# Reading a nanobody interface on an AbiEii toxin

An arginine in a loop, close to a helix lined with glutamates, was the most distinctive residue of this site. The target was the nucleotidyl transferase AbiEii toxin of a type IV toxin-antitoxin system from Microbacteriaceae, and the binder was a 126-residue nanobody. Every structure and binding effect described here was computed, not measured.

Target sequence: MTDTLHLDDTRTLADLRVYLQRAARIDDKAVRLIAGGGTLAAYAPVLYRRGLLDQSPTILGLRTFRAAPIDVFDRTVTPQSMVERIAALDGGERTDIRLTEKDEQAPWSGVSAPRDGWEKIALIDSVLLEHIAREGAAEIAEALPTNAGDHIVHNVRSAVWSRPVGESPLPGGAAFAAVGLGFLGQPEEIPLYRTANWLRLSSQRGHLLVKL

Starting nanobody: AVQLQASGGGFVQPGGSLRLSCAASGFDLKKYAMGWFRQAPGKEREFVSAISSVIPKTYYADSVKGRFTISRDNSKNTVYLQMNSLRAEDTATYYCARSLSGRAKKLLRAGGYDVWGQGTQVTVSS

The two are predicted to dock like this:
Amino acid sequence: MTDTLHLDDTRTLADLRVYLQRAARIDDKAVRLIAGGGTLAAYAPVLYRRGLLDQSPTILGLRTFRAAPIDVFDRTVTPQSMVERIAALDGGERTDIRLTEKDEQAPWSGVSAPRDGWEKIALIDSVLLEHIAREGAAEIAEALPTNAGDHIVHNVRSAVWSRPVGESPLPGGAAFAAVGLGFLGQPEEIPLYRTANWLRLSSQRGHLLVKL
Amino acid sequence: AVQLQASGGGFVQPGGSLRLSCAASGFDLKKYAMGWFRQAPGKEREFVSAISSVIPKTYYADSVKGRFTISRDNSKNTVYLQMNSLRAEDTATYYCARSLSGRAKKLLRAGGYDVWGQGTQVTVSS
Repeated sequence: MTDTLHLDDTRTLADLRVYLQRAARIDDKAVRLIAGGGTLAAYAPVLYRRGLLDQSPTILGLRTFRAAPIDVFDRTVTPQSMVERIAALDGGERTDIRLTEKDEQAPWSGVSAPRDGWEKIALIDSVLLEHIAREGAAEIAEALPTNAGDHIVHNVRSAVWSRPVGESPLPGGAAFAAVGLGFLGQPEEIPLYRTANWLRLSSQRGHLLVKL
Repeated sequence: AVQLQASGGGFVQPGGSLRLSCAASGFDLKKYAMGWFRQAPGKEREFVSAISSVIPKTYYADSVKGRFTISRDNSKNTVYLQMNSLRAEDTATYYCARSLSGRAKKLLRAGGYDVWGQGTQVTVSS
């Protein structure tokens, strides 16, 4: 049985396409799409544990889109498959997209942030987030040898992106994702929330969810 | 509390060797680049050596290349400085530090480091 996503209009469709393209540049394996209550929630992985001894924080981007209330599903798909299906609608007025029949395997896709208990613990300057993202990306690029294997690439990314932003507990990978997923705009202060071992960095354009 | 503890200093004759240790607590050493600096009386603190995080790239001041070797043991959360062929001008208090960045251009300057250890004295004399 194949689920279908019904979006409000072509602008929402284009926004979803851009978000998924950004997500694919960070991690092209899978995104999680959850529809219900008139909303599509699109989760994009940034960093997650790659084995039993891996202590990397889980960092997920979240952006929501208006969708038809009839749409109810929880699917894990490749971002590129969705981008291609959206591209096939280009130039028309259709805004319905058939999802793939088979879900991708994603070790992070079973991870859900708490709905309650969030307390604001900081305001983080978006200019600092952009600086951390830029400097961390440069550090990773400088550190990696030519033809590094996936295991080495992950270890370098984890070391850099696990370091805290300023005095806050927020890992730098959330700053990288906020920039890469397009959650930042003009200079502003971005609230950081905490509940139990979770952090949420929330802008007007999206959220970074961190399980420590 | 984030702390660095440097040890292993002492008195040694010219041509001798010492190994300095820098034990980290309160943070995971493998996630950070680390450096060694030294300061002789009346002089500014100067760069000696640095080692990057996951993939160990090493950096040395020209005055110590070929004689000093920096290394790390992530299982012991410790960085080492093996000092061979010591000279009188190596006499100084040696400090280890944790870097704010693993980028090469920032590792050569004291300003690139946010946590400093207590010094350990190295004296090279006849």

Numbering runs sequentially along each chain, without an antibody scheme. At the start, the binder's CDR1 lay against that arginine, Arg163. CDR2 covered a largely nonpolar target patch around Val156, and CDR3 faced the target's Glu135, Glu139 and Glu142. All changes were made in the binder.

## CDR1 and CDR2 beside the arginine loop

With Lys31→Tyr in CDR1 and Val54→Leu in CDR2, predicted affinity was essentially unchanged. Tyr31 kept the backbone hydrogen bond to the target's Arg163 and exchanged contact with Ala159 for Pro164. Leu54 left the target's Asn155 and Val156 for Ala159, while nearby Ile55 and Lys57 of the binder lost contacts. Gains and losses may have cancelled, and the starting design remained the running best.

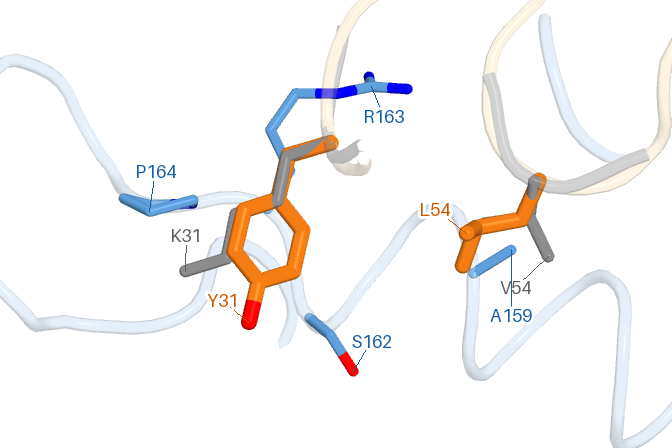
Lys31→Tyr and Val54→Leu near target Ala159, Ser162, Arg163 and Pro164, with the old binder laid onto the new pose, old side chains gray, new ones orange and target residues blue. Here and below, any dashes link polar atoms that lie close in one sampled model; only those that persist from model to model count as bonds in the text.

The variant carrying Tyr32→Phe and Val54→Tyr was predicted to bind more weakly. Phe32 still lay against the target's Arg163 and also reached Pro164. Tyr54 spread over the target's Ala143, Val156, Ala159 and Val160 and hydrogen-bonded to Glu139. However, the binder's Lys31 and Ile55 lost some packing, so the larger ring may have gained its contacts at the expense of other residues.

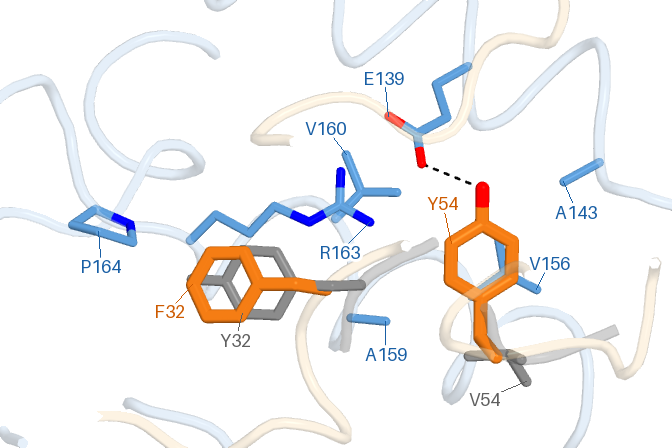
Val54→Tyr and Tyr32→Phe, with target residues including Glu139, Val156, Val160 and Arg163.

## CDR3 and its neighbors along the acidic helix

Ile55→Gly in CDR2, together with Arg103→Ile in CDR3, left predicted binding about the same. Glycine gave up the packing against the target's Leu144, Pro145, Ile152 and Val156. Ile103 touched Glu139 but could not replace the arginine's salt bridge to Glu135. The nanobody shifted and its Ser53 gained a hydrogen bond to the target's Arg163, which perhaps compensated. Neither change was kept.

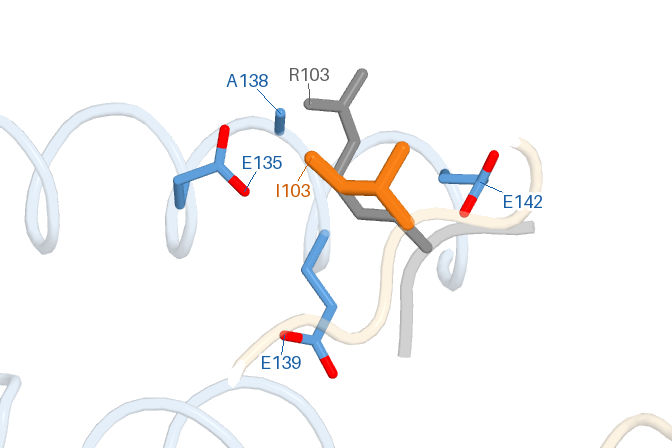
Arg103→Ile beside target Glu135, Ala138, Glu139 and Glu142.

For Ser53→Asp in CDR2 and Ser101→Ala in CDR3, the predicted effect was strongly negative. The serines had only grazed the target, at Ala159 and Glu139 respectively, and the variant could not be placed reliably. A new carboxylate near an acidic helix might have been repelled, but such light contacts did not explain the size of the loss.

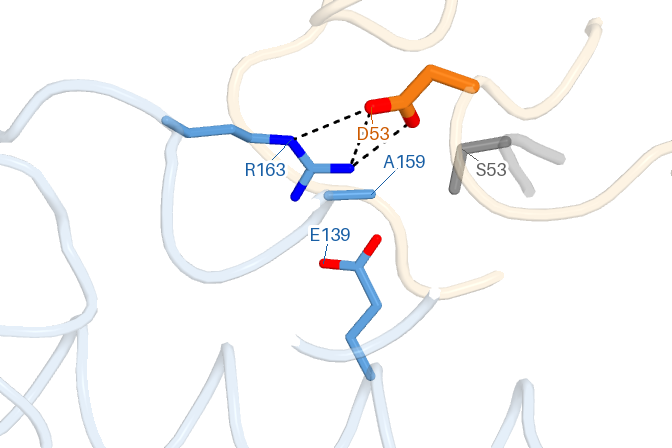
Ser53→Asp with target Glu139, Ala159 and Arg163.

Combining Tyr32→Pro with Gly102→Ile was computed to be highly unfavorable. Tyr32 had rested on the target's Arg163, and the backbone of Gly102 had hydrogen-bonded to Glu139. No dependable binding geometry emerged afterward. Proline restricts the backbone and isoleucine needs far more room than glycine, so either could have distorted its loop.

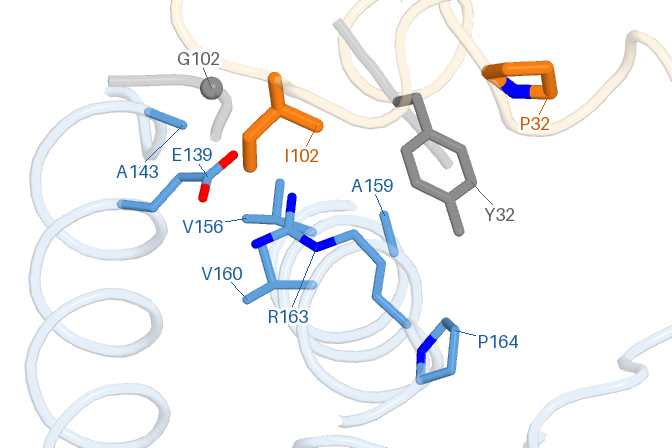
Gly102→Ile and Tyr32→Pro, with target residues including Glu139, Val160 and Arg163.

A variant with Lys57→Phe, Ser101→Glu and Arg103→Pro was predicted to bind far worse. It removed the lysine that hydrogen-bonded to the backbone of the target's Glu142 and the arginine that paired with Glu135, and its placement was uncertain. Losing two positive charges and adding a negative one plausibly suited this acidic surface poorly.

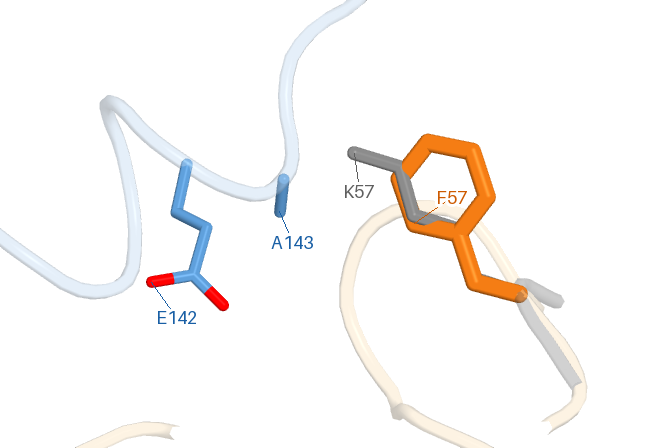
Lys57→Phe near target Glu142 and Ala143, with the variant laid onto the earlier design's pose.

After Lys31→Thr and Lys57→Trp, predicted affinity was lower. The shorter Thr31 retained the backbone bond to the target's Arg163 and contact with Ala159, but no longer reached Ser162. Trp57 hydrogen-bonded to the target backbone at Ala143 instead of Glu142. Reduced packing or reduced positive charge could have been responsible.

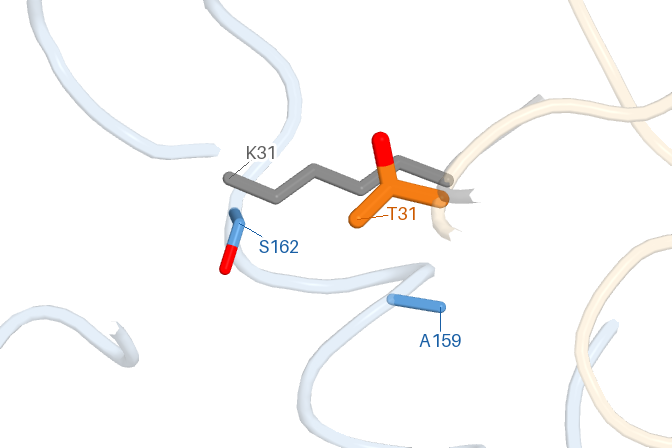
Lys31→Thr beside target Ala159 and Ser162.

Ser53→Thr with Arg103→Phe was predicted to weaken binding greatly, and the variant had no trustworthy bound arrangement. Phenylalanine could not reproduce the arginine's salt bridge to the target's Glu135, while threonine added a branch where serine had brushed Ala159. Either might have mattered.

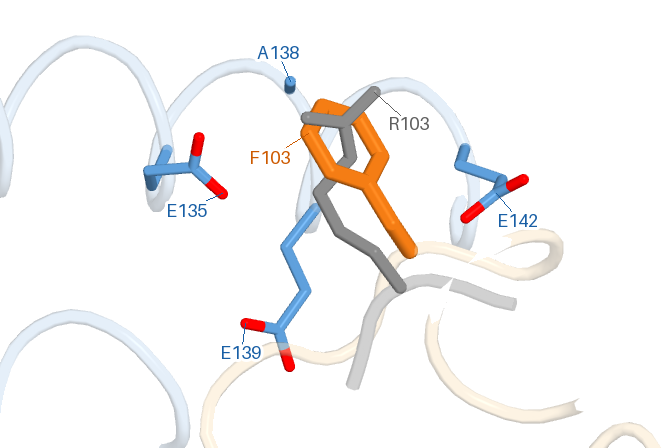
Arg103→Phe with target Glu135, Ala138, Glu139 and Glu142.

The adjacent changes Gly102→Lys and Arg103→Tyr gave much lower predicted affinity. The original pair had engaged the target's Glu139 through the backbone and Glu135 through the side chain, whereas the new pair yielded no reliable complex. Placing a positive charge one position earlier apparently could not stand in for that arrangement.

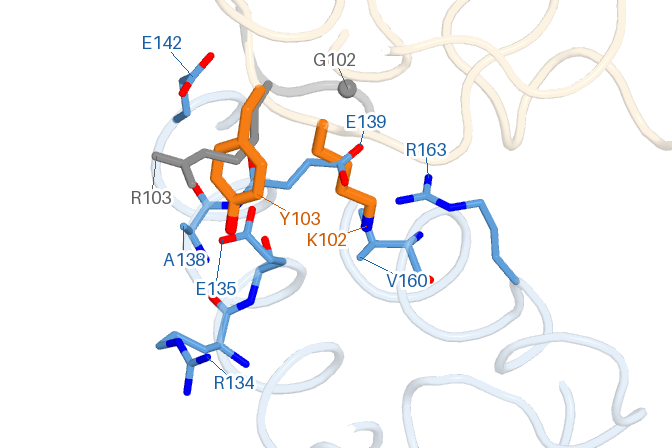
Arg103→Tyr and Gly102→Lys, laid onto the earlier design's pose, with target residues including Arg134, Glu135, Glu139 and Glu142.

Pro56→Gly in CDR2 plus Arg103→Pro was computed to be unfavorable. Position 56 made no lasting target contact in either form. Pro103 touched the target's Ala138 and lost the salt bridge, although the binder's Ser101 gained a hydrogen bond to Arg163 and Gly102 gained one to the backbone of Glu135. Glycine may have loosened CDR2, where Ile55 lost contact with the target's Ile152.

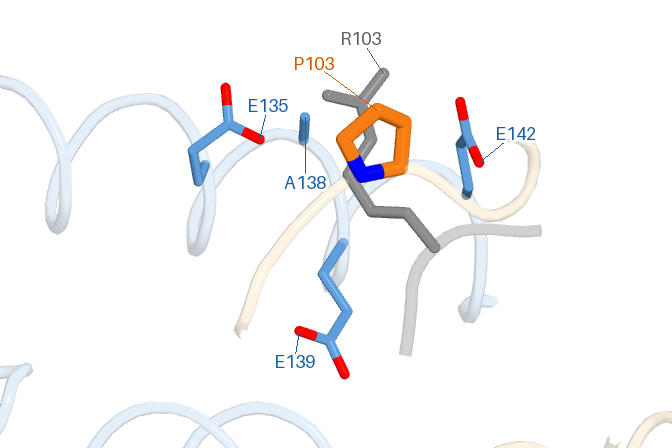
Arg103→Pro beside target Glu135, Ala138, Glu139 and Glu142.

## The arginine loop and the nonpolar patch

With Lys31→His and Arg103→Pro, the nanobody was predicted to bind more tightly, and this variant became the running best. His31 lay against the target's Ser162, Arg163 and Pro164 and preserved the backbone hydrogen bond, while Pro103 only skimmed Glu135 and Glu142. The binder shifted, bringing its Val54 onto Ala159 and Val160 and away from Asn155, and Ile55 shed some packing.

Since Pro103 had appeared in two losing variants, histidine was a tempting explanation. Those variants carried other changes, though, and Tyr31 had made similar contacts without a net gain, so the credit belonged to the pair.

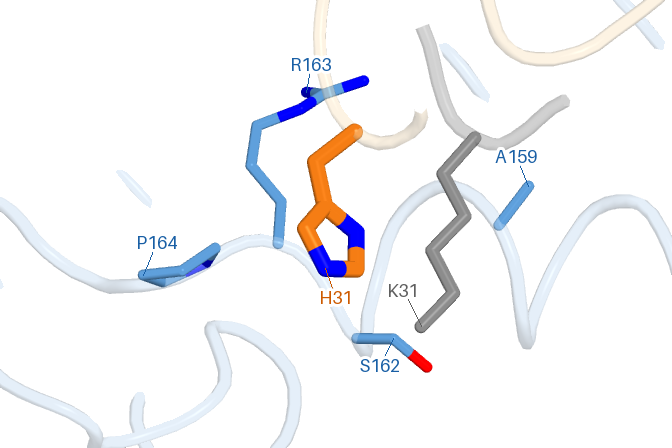
Lys31→His with target Ala159, Ser162, Arg163 and Pro164.

On this new background, Asp28→Thr in CDR1 and Ser52→Asn in CDR2 had a large negative predicted effect. Neither original residue had touched the target consistently, yet the variant could not be positioned with confidence. The contacts offered no explanation.

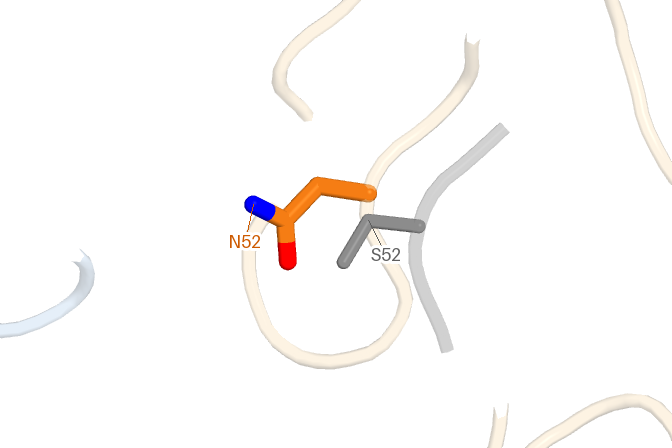
Ser52→Asn, with no target residue close enough to be drawn.

Tyr32→Trp together with Val54→Ile was predicted to bind much more weakly. Both residues kept their predecessors' contacts, with Trp32 adding the target's Pro164 and Ile54 adding Ala143. The extra bulk may have strained an already close fit, though the contacts themselves did not account for the loss. Touching more of the target did not guarantee a better prediction.

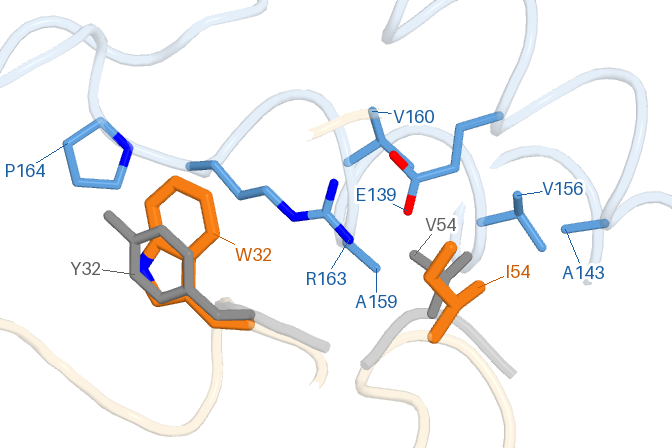
Val54→Ile and Tyr32→Trp, with target residues including Ala143, Val156, Arg163 and Pro164.

## CDR3 and the positions around the contact surface

The combination of Ala33→Gly, Leu100→Ser and Pro103→Arg was computed to be favorable and became the running best. The restored Arg103 formed salt bridges with the target's Glu135 and Glu142 and lay along Ala138 and Glu139. Ser100 made a backbone hydrogen bond to Arg163, which leucine had only brushed, while Gly33 in CDR1 stayed out of steady contact.

In exchange, the binder's Ala104 lost its backbone bond to Glu142, and its Lys106 lost a salt bridge to Glu135. The new polar contacts probably outweighed those losses, although no single change was isolated.

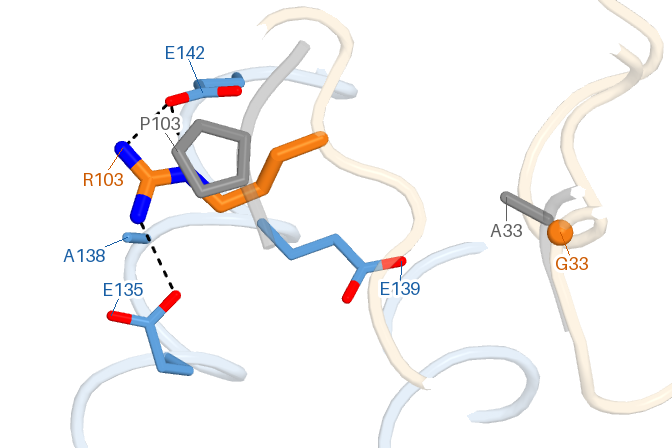
Pro103→Arg and Ala33→Gly, with target Glu135, Ala138, Glu139 and Glu142.

Adding Ser52→Asn and, in CDR3, Lys105→Glu gave higher predicted affinity, and both were carried forward. Neither position held a steady target contact before or after. Elsewhere, the binder's Ala104 regained its backbone bond to Glu142 and its Val54 lost contact with Glu139, suggesting an indirect effect on loop shape. Asn52 had earlier been part of a large predicted loss, so that result had not condemned the substitution itself.

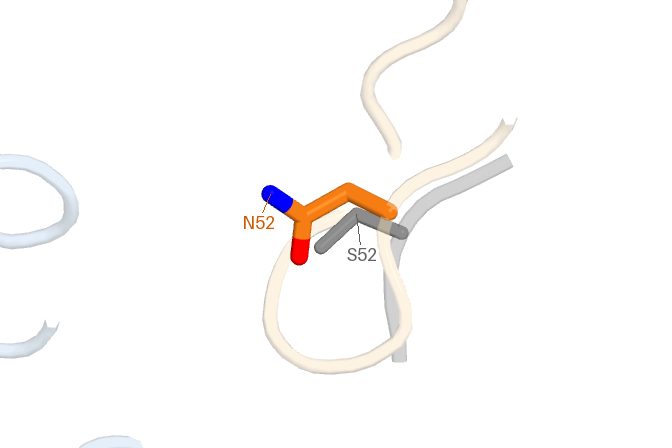
Ser52→Asn in close-up, with no target residue near enough to show.

Within CDR3, Arg98→Ser, Ser101→Ile and Gly102→Ser together were predicted to make binding far worse. In the running best, Arg98 formed a salt bridge with the target's Glu167, and serine lost it. Ile101 remained a glancing contact and Ser102 kept the backbone bond to Glu139. However, the binder's Arg103 let go of Glu135 and Ala138, and its Ser53 lost a hydrogen bond to Arg163, so the damage seemed to spread beyond the changed positions.

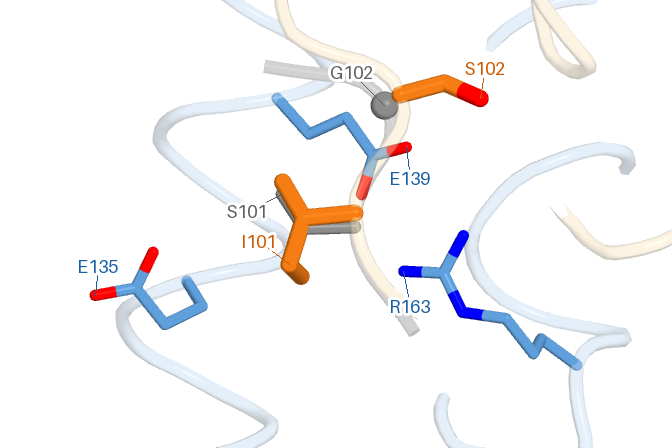
Gly102→Ser and Ser101→Ile beside target Glu135, Glu139 and Arg163.

For Arg98→Lys with Ser100→Gln, the predicted effect was negative. Lysine kept the charge but did not hold the salt bridge to the target's Glu167, perhaps because it lacked arginine's reach and broad hydrogen-bonding group. Gln100 made only light contact with Arg163, without the backbone bond. Neither change was kept.

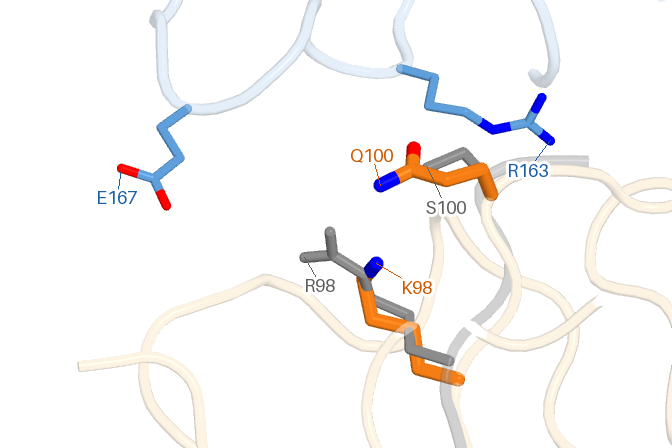
Ser100→Gln and Arg98→Lys with target Arg163 and Glu167.

## The whole interface

The best design overall came from the variant that added Ser52→Asn and Lys105→Glu. It also carried Lys31→His, Ala33→Gly and Leu100→Ser, with position 103 back to its original arginine. It was predicted to bind far better than the starting nanobody, and its interface was modelled with confidence.

Final nanobody: AVQLQASGGGFVQPGGSLRLSCAASGFDLKHYGMGWFRQAPGKEREFVSAINSVIPKTYYADSVKGRFTISRDNSKNTVYLQMNSLRAEDTATYYCARSSSGRAEKLLRAGGYDVWGQGTQVTVSS

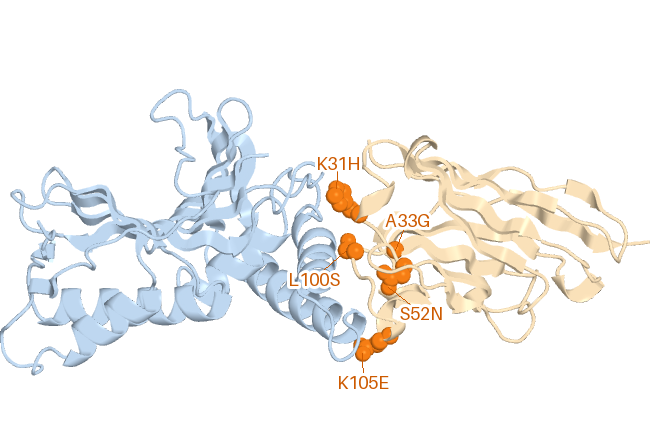
The whole final complex, with the target pale blue, the binder pale orange and side chains that differ from the start shown as orange spheres.

The predictions favored a binder that surrounded the target's Arg163, with the rings of His31 and Tyr32 against it and hydrogen bonds from Ser53 and the backbones of His31 and Ser100. On the nonpolar patch they favored a compact Val54 over the target's Val156, Ala159 and Val160, with Ile55 resting on Ala143. For the acidic residues they favored well-placed arginines: binder Arg98 opposite Glu167, and Arg103 between Glu135 and Glu142. The binder's small Gly102 and Ala104 added backbone bonds to Glu139 and Glu142.

The predictions disfavored variants that replaced the binder's Tyr32, Ser53, Arg98, Ser101 or Gly102, or put an aromatic ring at position 103, and no variant that enlarged Val54 brought a gain. Because every change came with others, these cautions apply to the combinations tried. Overall, the computed preference was for small residues where the loops ran close to the target, modest nonpolar bulk on the valine patch, and arginines that could reach the glutamates.